Biochemist: The target here is a DUF5675 domain-containing protein from a viral metagenome, and the sequence may be only one domain of it. The binder is a 94-residue minibinder.
Target: MKESFLYRKNTSDEGTEGILICGTFTCYTLEPPWRENRINISCIPTETYLVRLIQTNKFGIVYHLQAVEGRTGILQHSGTVAGDRSKGLMSHTYGCQLFGYKRGMWNNQKAIFNSRVCIKDFIIYMNKESYVLHIEEEY
Starting binder: MTKKEINLSELLKVEGVEEVPGQSLLTASYKGYIINLYIELELQALQADVADSKGNELFIVALDLRKVKEKDMKKEIKKTAKQVIKEIDKYYNQ

Co-folded model of the target and the binder:
């Protein structure tokens, strides 16, 4: 089973920027900021997770993190922004991890781009197999 | 597995089941429990993944889609929805 490492590099109200590394695959990540694991607001705890591939209506085929303490429906999917909803910032996620090939700004908020192609490429690289994700902080 | 769309129609027929909008997965609630619907691709199963109101996963009711003919799909989804509700009711009454 492949192992991926998500390194959280910085965080603010506009989200937590990171880097995903799995063998030769690498991309940027964007998650909400840490807000005490609050449902629909916070990124998830730094842990090791089993990740399984599922089919969803909203995002099609995406990876789904298993056994996340106090959370359900934590996916790796496409999107642009992951700001703190409790402070009124824009977010395309309720705690999920956005992947993308480029960083930038969208309406003056930190953003990630090329997200759909990045998610598709990652799933292809992983051969649609379940994998282990390690989340670490490198602030 | 195909691009077949998942829906809540059979669950929503049950009194007390409500759609929960604004979630990553297709989601309904019933008696304070959360039901997430998706297809688990390794098992080729429609999964009703049930959690409590605090987000703790409790159990899964799964329909093996490999064993279901297209003509029977609606019937089997209806049976799965009824089974999910039955299992939640058992859990609620503990």
């Amino acid at each position: 089973m492949k192992e991926s490492f998500l390194y959280r590099k910085n965080t603010s109200d506009e989200g937590t920027e990171g880097i995903l590394i799995c063998g030769t695959f690498t991309c940027y990540t964007l998650e909400p900021p840490w807000r005490e694991n609050r449902i629909n607001i916070s990124c998830i705890p730094t842990e090791t997770y089993l990740v399984r591939l599922i089919q969803t209506n909203k995002f099609g085929i995406v990876y789904h993190l298993q056994a996340v303490e106090g959370r359900t429906g934590i996916l790796q999917h496409s999107g642009t922004v992951a700001g703190d909803r409790s402070k009124g910032l824009m977010s395309h996620t309720y705690g999920c991890q956005l992947f993308g090939y480029k960083r930038g700004m969208w309406n003056n908020q930190k953003a990630i781009f090329n997200s759909r192609v990045c998610i598709k490429d990652f799933i292809i690289y992983m051969n649609k197999e379940s994998y282990v994700l390690h989340i670490e902080e490198e602030y | 597995m195909t691009k077949k769309e998942i829906n809540l129609s059979e669950l929503l027929k049950v009194e007390g089941v409500e759609e929960v909008p604004g979630q990553s997965l297709l989601t309904a609630s019933y008696k304070g429990y959360i039901i997430n619907l998706y297809i688990e691709l390794e098992l080729q199963a429609l999964q009703a993944d049930v959690a409590d109101s605090k987000g703790n996963e409790l159990f899964i009711v799964a329909l093996d889609l490999r064993k279901v003919k297209e003509k029977d799909m609606k019937k089997e989804i209806k049976k799965t929805a009824k089974q999910v509700i039955k299992e939640i009711d058992k859990y609620y009454n503990q």
How does the starting design sit?

Structural biologist: It lies along the target strand R52 to T56. The binder's I39 and L41 pair backbone to backbone with Q55 and L53, and their side chains pack there too, with L41 also reaching I54 and I61. Y38 packs on I54 and H64, while E40 and E42 form salt bridges with R52. To one side, the binder's L25 rests on T56, G73 and L75, S24 packs on L75, and N36 hydrogen-bonds to T72. The backbones of T2, I6 and G22 bond to Q55, N57 and Y94.

Biochemist: How much of this is measured?

Structural biologist: None of it. The structures are models, and every verdict on binding is a prediction resting on a computed score for the modelled interface. Whether any of these designs really binds is unknown.

Biochemist: Start with E5L. E5, on the binder's first helix, only grazes the target's N57. Does the mutation favour or disfavour binding?

Structural biologist: It is predicted to disfavour binding, by a large margin, so the parent is unchanged. The model gives no reliable placement for L5. Leucine cannot hydrogen-bond to polar N57 through its side chain, which may contribute, but so slight a contact doesn't explain so large a drop.

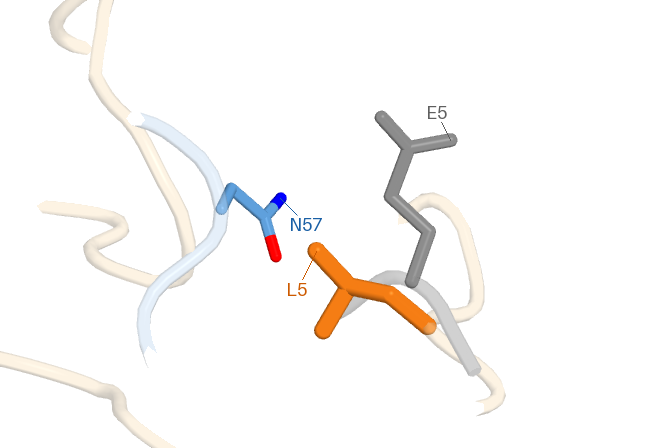
E5L beside the target's N57, with the variant laid onto the earlier pose; the old side chain is gray, the new one orange and the target blue. Only one of the repeated predictions is pictured each time, with dashes for its possible hydrogen bonds; the discussion ignores those that don't recur across predictions.

Biochemist: Next, T2L/N36L/Y38Q. T2's backbone bonds to Q55, N36 hydrogen-bonds to T72, and Y38 packs on I54 and H64. Is the interaction likely to be reinforced?

Structural biologist: No, it is predicted to be undermined, and the parent stays. The new contacts can't be read with confidence. L36 cannot make a side-chain hydrogen bond to T72, and Q38 lacks tyrosine's aromatic ring; either could hurt, but the three mutations can't be separated.

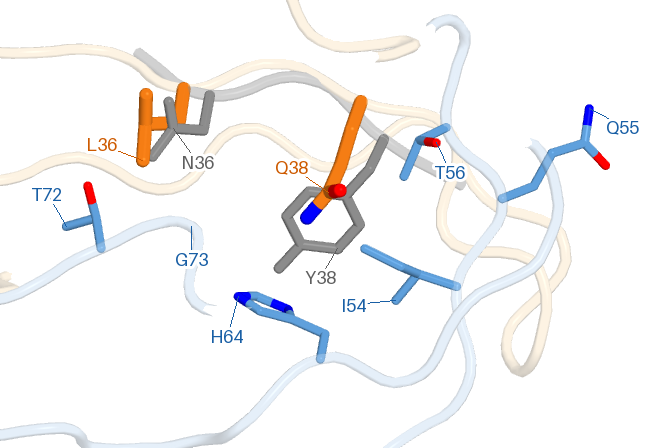
Y38Q and N36L, with the variant laid onto the earlier pose, near the target's I54, Q55, T56, H64, T72 and G73.

Biochemist: Now G55R. G55 is in a binder loop and lightly brushes the target's I39, G70, R71 and T72. Does the mutation improve affinity?

Structural biologist: Yes, predicted affinity improves, and this variant becomes the parent. R55 packs on all four of those residues, probably because its long side chain covers loop surface that glycine cannot. Elsewhere, L26 now packs on N57, and E42 adds a hydrogen bond to S130.

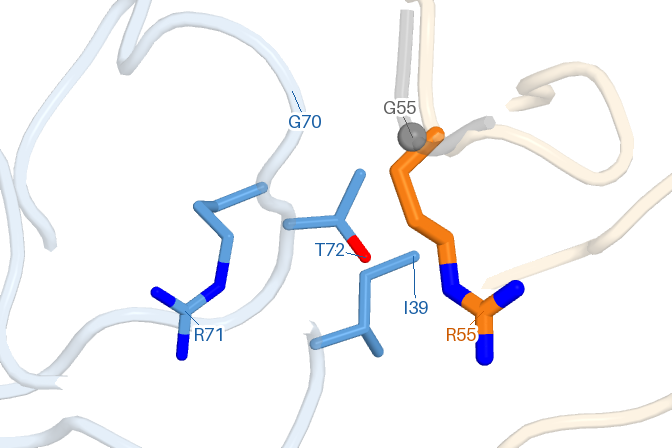
G55R near the target's I39, G70, R71 and T72.

Biochemist: With R55 in place, what does L25N/K54R do to affinity? L25 packs on T56, G73 and L75, while K54 barely meets I39 and G70.

Structural biologist: It is predicted to reduce it greatly, so the parent holds. Neither new residue has a trustworthy placement. Asparagine is smaller and more polar than leucine, a poor match for the pocket around L75, though K54R may share the blame.

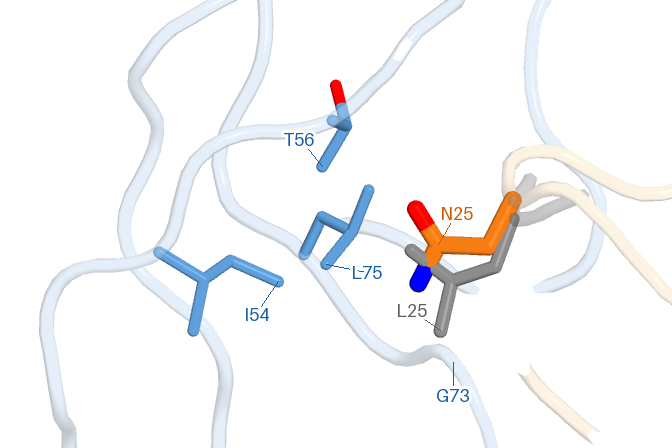
L25N, with the variant laid onto the earlier pose, near the target's I54, T56, G73 and L75.

Biochemist: Does E5N/L26R/L41K give the target a stronger partner than the parent? E5 grazes N57, L26 packs on it, and L41 pairs with L53 while packing on L53, I54, Q55 and I61.

Structural biologist: No, a weaker one is predicted, and the parent remains. The binder shifts to another pose, in which none of the three new residues keeps a lasting contact. Placing a charged lysine where leucine met I54 and I61 is a likely problem, but the mutations came together.

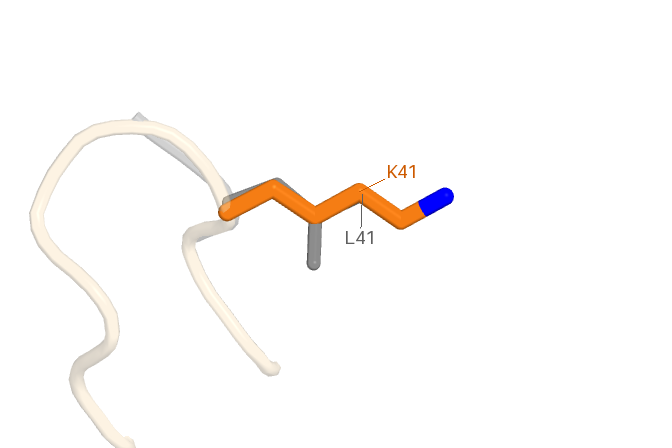
L41K, with the old binder laid onto the new pose; no target residue is close enough to be drawn.

Biochemist: Consider S9E/L37Y/R55G. S9 and L37 have no lasting target contact, while R55 packs on I39, G70, R71 and T72. Is binding favoured?

Structural biologist: It is predicted to be strongly disfavoured, and R55 stays in the parent. E9 and Y37 still touch nothing, G55 only skims the loop, and L26 loses its packing on N57. Losing arginine's reach probably matters, although the other two mutations can't be cleared.

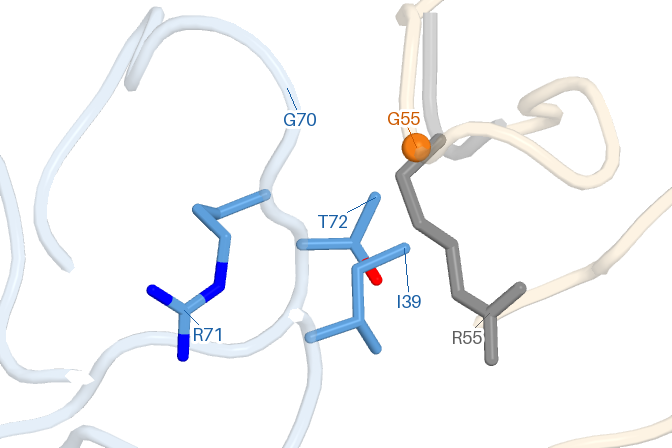
R55G near the target's I39, G70, R71 and T72.

Biochemist: Would S24N/L25M/E42D reinforce the interaction? In the parent, S24 hydrogen-bonds to G73's backbone and packs on L75, L25 packs on T56, G73 and L75, and E42 holds R52 and S130.

Structural biologist: No, it is likely to be badly undermined, so the parent carries on. The modelled pose changes and all three residues lose their hold on the target. Asparagine is bulkier than serine and may fit poorly beside G73, but no single mutation can be blamed.

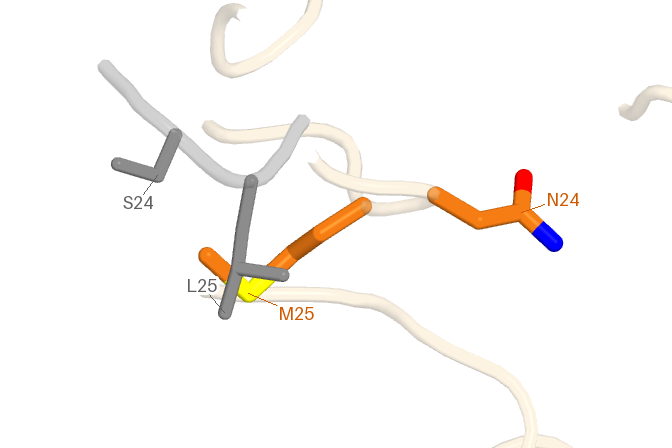
S24N and L25M, with the old binder laid onto the new pose; no target residue is close enough to be drawn.

Biochemist: Does I6H/Q23R improve affinity? I6 lightly touches Q55 and N57, and Q23 does the same with N40, K58 and Y94.

Structural biologist: No, predicted affinity drops sharply, and the parent is kept. The pose moves and both contacts vanish. R23 would bring positive charge towards K58, a plausible source of repulsion, but I6H changes at the same time.

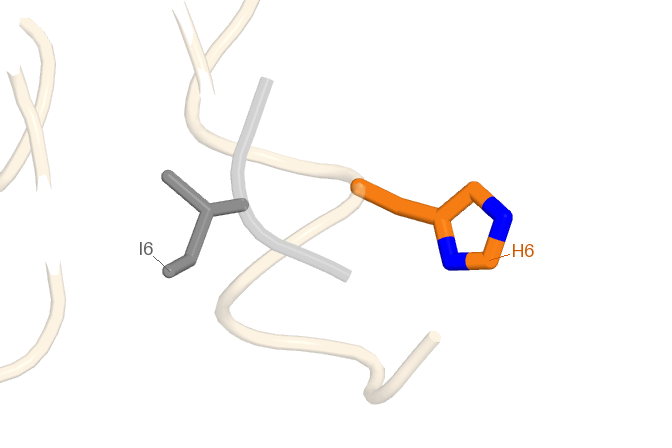
I6H, with the old binder laid onto the new pose; no target residue is close enough to be drawn.

Biochemist: What does L25M do on its own? L25 still packs on T56, G73 and L75.

Structural biologist: It is predicted to reduce affinity, so L25 stays. M25 keeps all three contacts and adds H64, so the contacts don't explain the loss. Methionine's greater flexibility might cost something on binding.

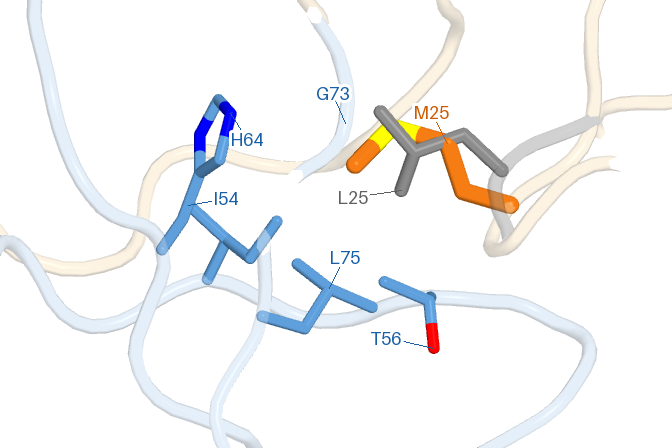
L25M near the target's I54, T56, H64, G73 and L75.

Biochemist: Is N36R/E42R a stronger partner than the parent? N36 hydrogen-bonds to T72, and E42 pairs with R52 and bonds to S130.

Structural biologist: No, a much weaker one is predicted, and the parent stands. In a different pose, R36 finds no lasting contact and R42 packs against the target's R116, like charge against like. Reversing the charge opposite R52 is a likely fault, though N36R came with it.

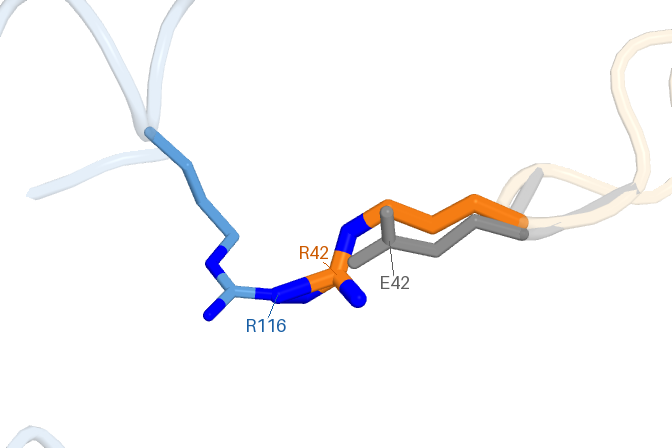
E42R, with the old binder laid onto the new pose, near the target's R116.

Biochemist: Take N36T/R55G/E57D. N36 bonds to T72, R55 packs on I39, G70, R71 and T72, and E57 brushes A67, R71 and T72. Does this favour binding?

Structural biologist: No, the prediction is strongly against it, leaving the parent as it was. The new contacts are too uncertain to describe. Glycine again gives up arginine's bulk at 55, a probable cost, but the shares of N36T and E57D are unknown.

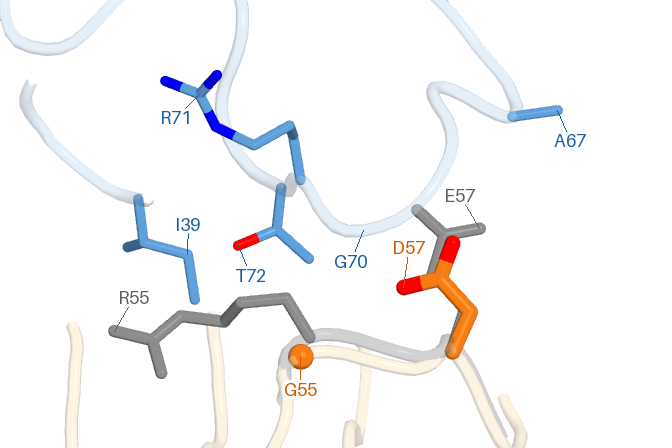
R55G and E57D, with the variant laid onto the earlier pose, near the target's I39, A67, G70, R71 and T72.

Biochemist: Is the interaction reinforced by K4M/E40D/D49Q? K4 barely touches Q55, E40 forms a salt bridge with R52, and D49 has no lasting contact.

Structural biologist: Yes, it is predicted to be strongly reinforced, and all three mutations join R55 in the parent. M4's backbone now bonds to Q55, D40 keeps the salt bridge, and Q49 just reaches T72. Aspartate retains the negative charge that suits R52, but the gain can't be assigned to one mutation.

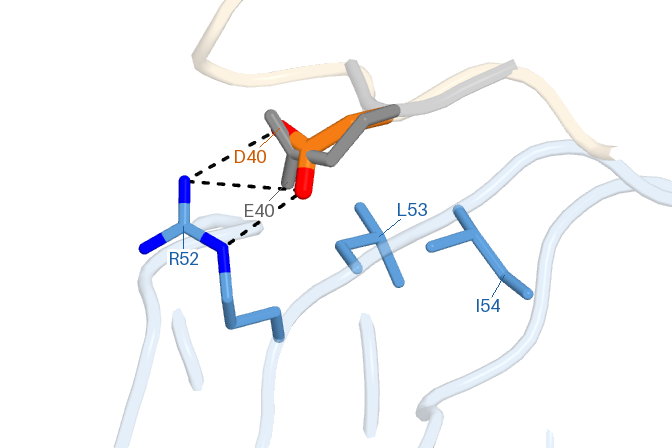
E40D near the target's R52, L53 and I54.

Biochemist: On that new parent, does S24P improve affinity? S24 hydrogen-bonds to G73's backbone and packs on L75.

Structural biologist: No, predicted affinity falls steeply, and S24 remains. P24 has no lasting contact, and I6 stops packing on T56. Proline's side chain cannot supply serine's hydrogen bond, which probably contributes.

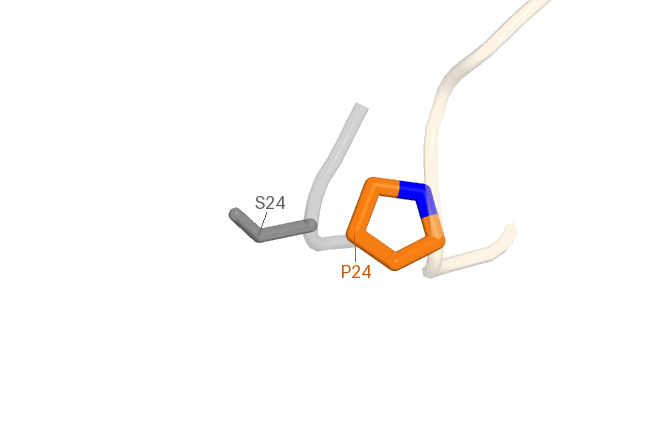
S24P, with the old binder laid onto the new pose; no target residue is close enough to be drawn.

Biochemist: What does E42D/R55Y do to affinity? E42 bridges to R52 and bonds to S130; R55 packs on I39, G70, R71 and T72.

Structural biologist: It is predicted to lower it, so the parent is retained. D42 holds R52 but not S130, perhaps because its side chain is shorter. Y55 packs on I39, R71 and T72 and pairs with R71 through the backbone, so that site is not empty. Which mutation costs more is unclear.

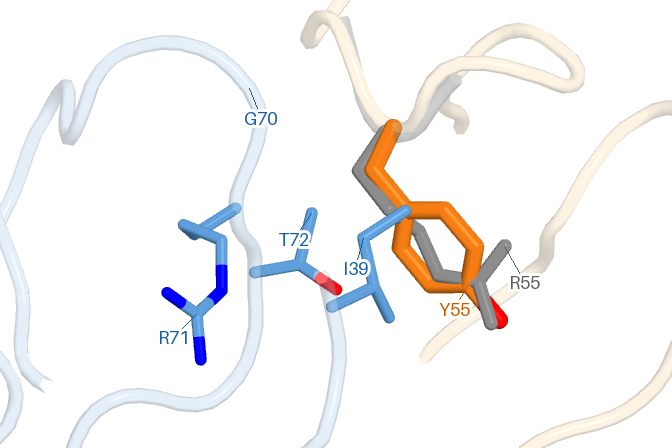
R55Y near the target's I39, G70, R71 and T72.

Biochemist: Could S24P/N36D/R55G make a stronger partner? The three parent residues hold G73 and L75, T72, and the I39 to T72 loop surface, respectively.

Structural biologist: No, a far weaker one is predicted, and the parent is untouched. P24 packs on L75, Y94 and C96, G22's backbone bonds to Y94, and G55's backbone pairs with R71. Against that, D36 only skims T72 and G73, and I6 leaves T56. The new contacts apparently don't repay the lost serine bond and arginine packing, though the mutations are not separated.

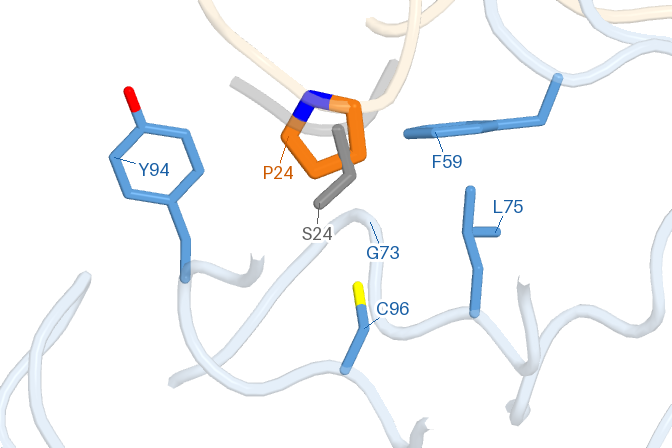
S24P near the target's F59, G73, L75, Y94 and C96.

Biochemist: Does T2L/E42M/R55N favour binding? T2 grazes Q55, E42 holds R52 and S130, and R55 packs on its four loop residues.

Structural biologist: It is predicted to disfavour binding strongly, so nothing is carried forward. No dependable contacts emerge for the new residues. M42 has no charge to offer R52, and that is a likely weakness, but it is one change among three.

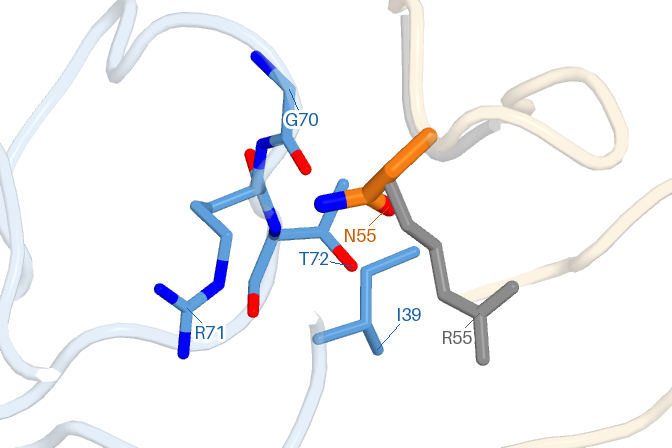
R55N, with the variant laid onto the earlier pose, near the target's I39, G70, R71 and T72.

Biochemist: Would Q23E/Q83R reinforce the interaction? Q23 lightly touches N40, K58 and Y94; Q83, on the second helix, touches nothing.

Structural biologist: Yes, that is the prediction, and both mutations enter the parent. E23 keeps the same light contacts, R83 still has none, and I6 even loses a backbone bond to N57. The contacts therefore don't account for the gain; negative charge near K58 may help.

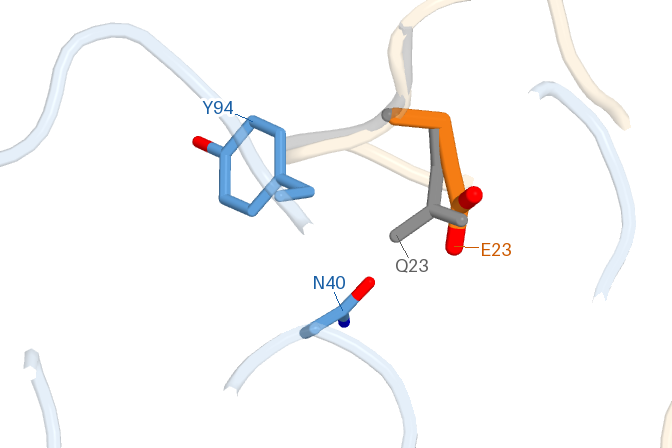
Q23E near the target's N40 and Y94.

Biochemist: Does S24A improve affinity? S24 still bonds to G73's backbone and packs on L75.

Structural biologist: No, predicted affinity drops, and serine is kept. A24 still packs on L75 but cannot make the side-chain hydrogen bond, the likeliest reason. I6's backbone regains its bond to N57, while L26 loses its packing there.

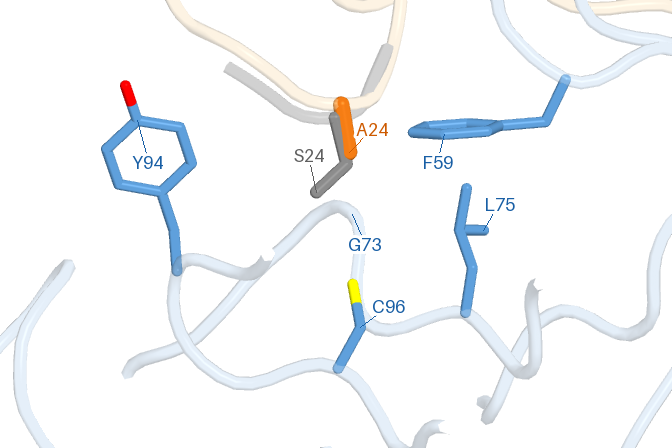
S24A near the target's F59, G73, L75, Y94 and C96.

Biochemist: And L26N, where L26 packs on N57: what happens to affinity?

Structural biologist: It is predicted to fall a long way, so the parent keeps L26. N26 barely meets N57. Asparagine's smaller, more polar side chain probably gives up useful packing.

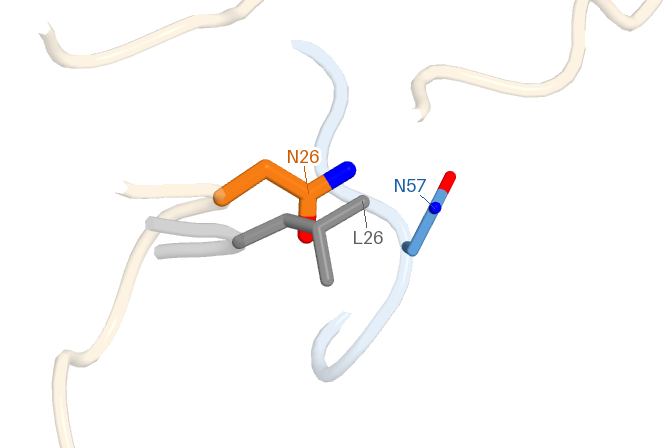
L26N near the target's N57.

Biochemist: Which design is the overall best?

Structural biologist: The current parent, carrying K4M, Q23E, E40D, D49Q, G55R and Q83R. It is predicted to be far better than the start.
Best binder: MTKMEINLSELLKVEGVEEVPGESLLTASYKGYIINLYIDLELQALQAQVADSKRNELFIVALDLRKVKEKDMKKEIKKTAKRVIKEIDKYYNQ

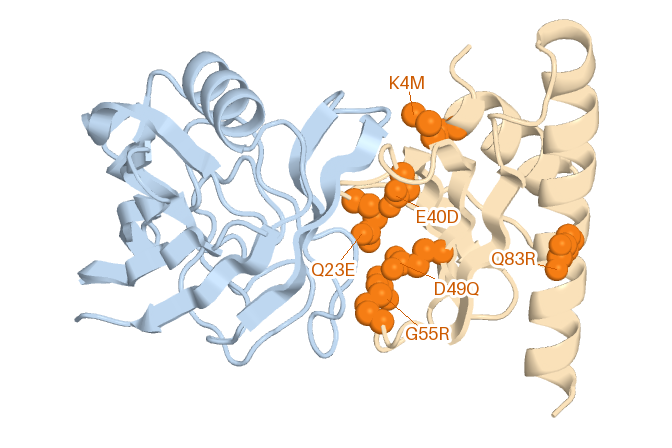
The whole final complex, target pale blue and binder pale orange, with the side chains that differ from the start as orange spheres.

Biochemist: So what does this target want from a binder?

Structural biologist: The predictions favour a binder strand along R52 to T56, with I39 and L41 pairing and packing there. I39 was never varied, and L41K failed only in company, so their importance is inferred mainly from contacts. Beside them, Y38 offers an aromatic surface to I54 and H64, though it too was tested only in a group.

R52 appears to want negative charge. Aspartate works at 40 within a successful group; at 42, glutamate also reaches S130, and every group replacing it fares worse.

The clearest single-mutation evidence is in the loop. Keep serine at 24 for G73 and L75, since alanine and proline both lose. Keep leucine at 25 against T56, G73 and L75, and at 26 against N57. At 55, arginine's reach over I39, R71 and T72 beats glycine directly; tyrosine and asparagine appear only in losing groups.

Keep N36 for T72, as all its replacements lose, though always in company. Keep E5 near N57, where leucine alone is costly. At 23, negative charge looks safer than positive near K58, with the same doubt about partner mutations. Above all, avoid trading the loop's snug contacts for merely similar ones: L25M shows that keeping the contacts doesn't guarantee keeping the predicted affinity.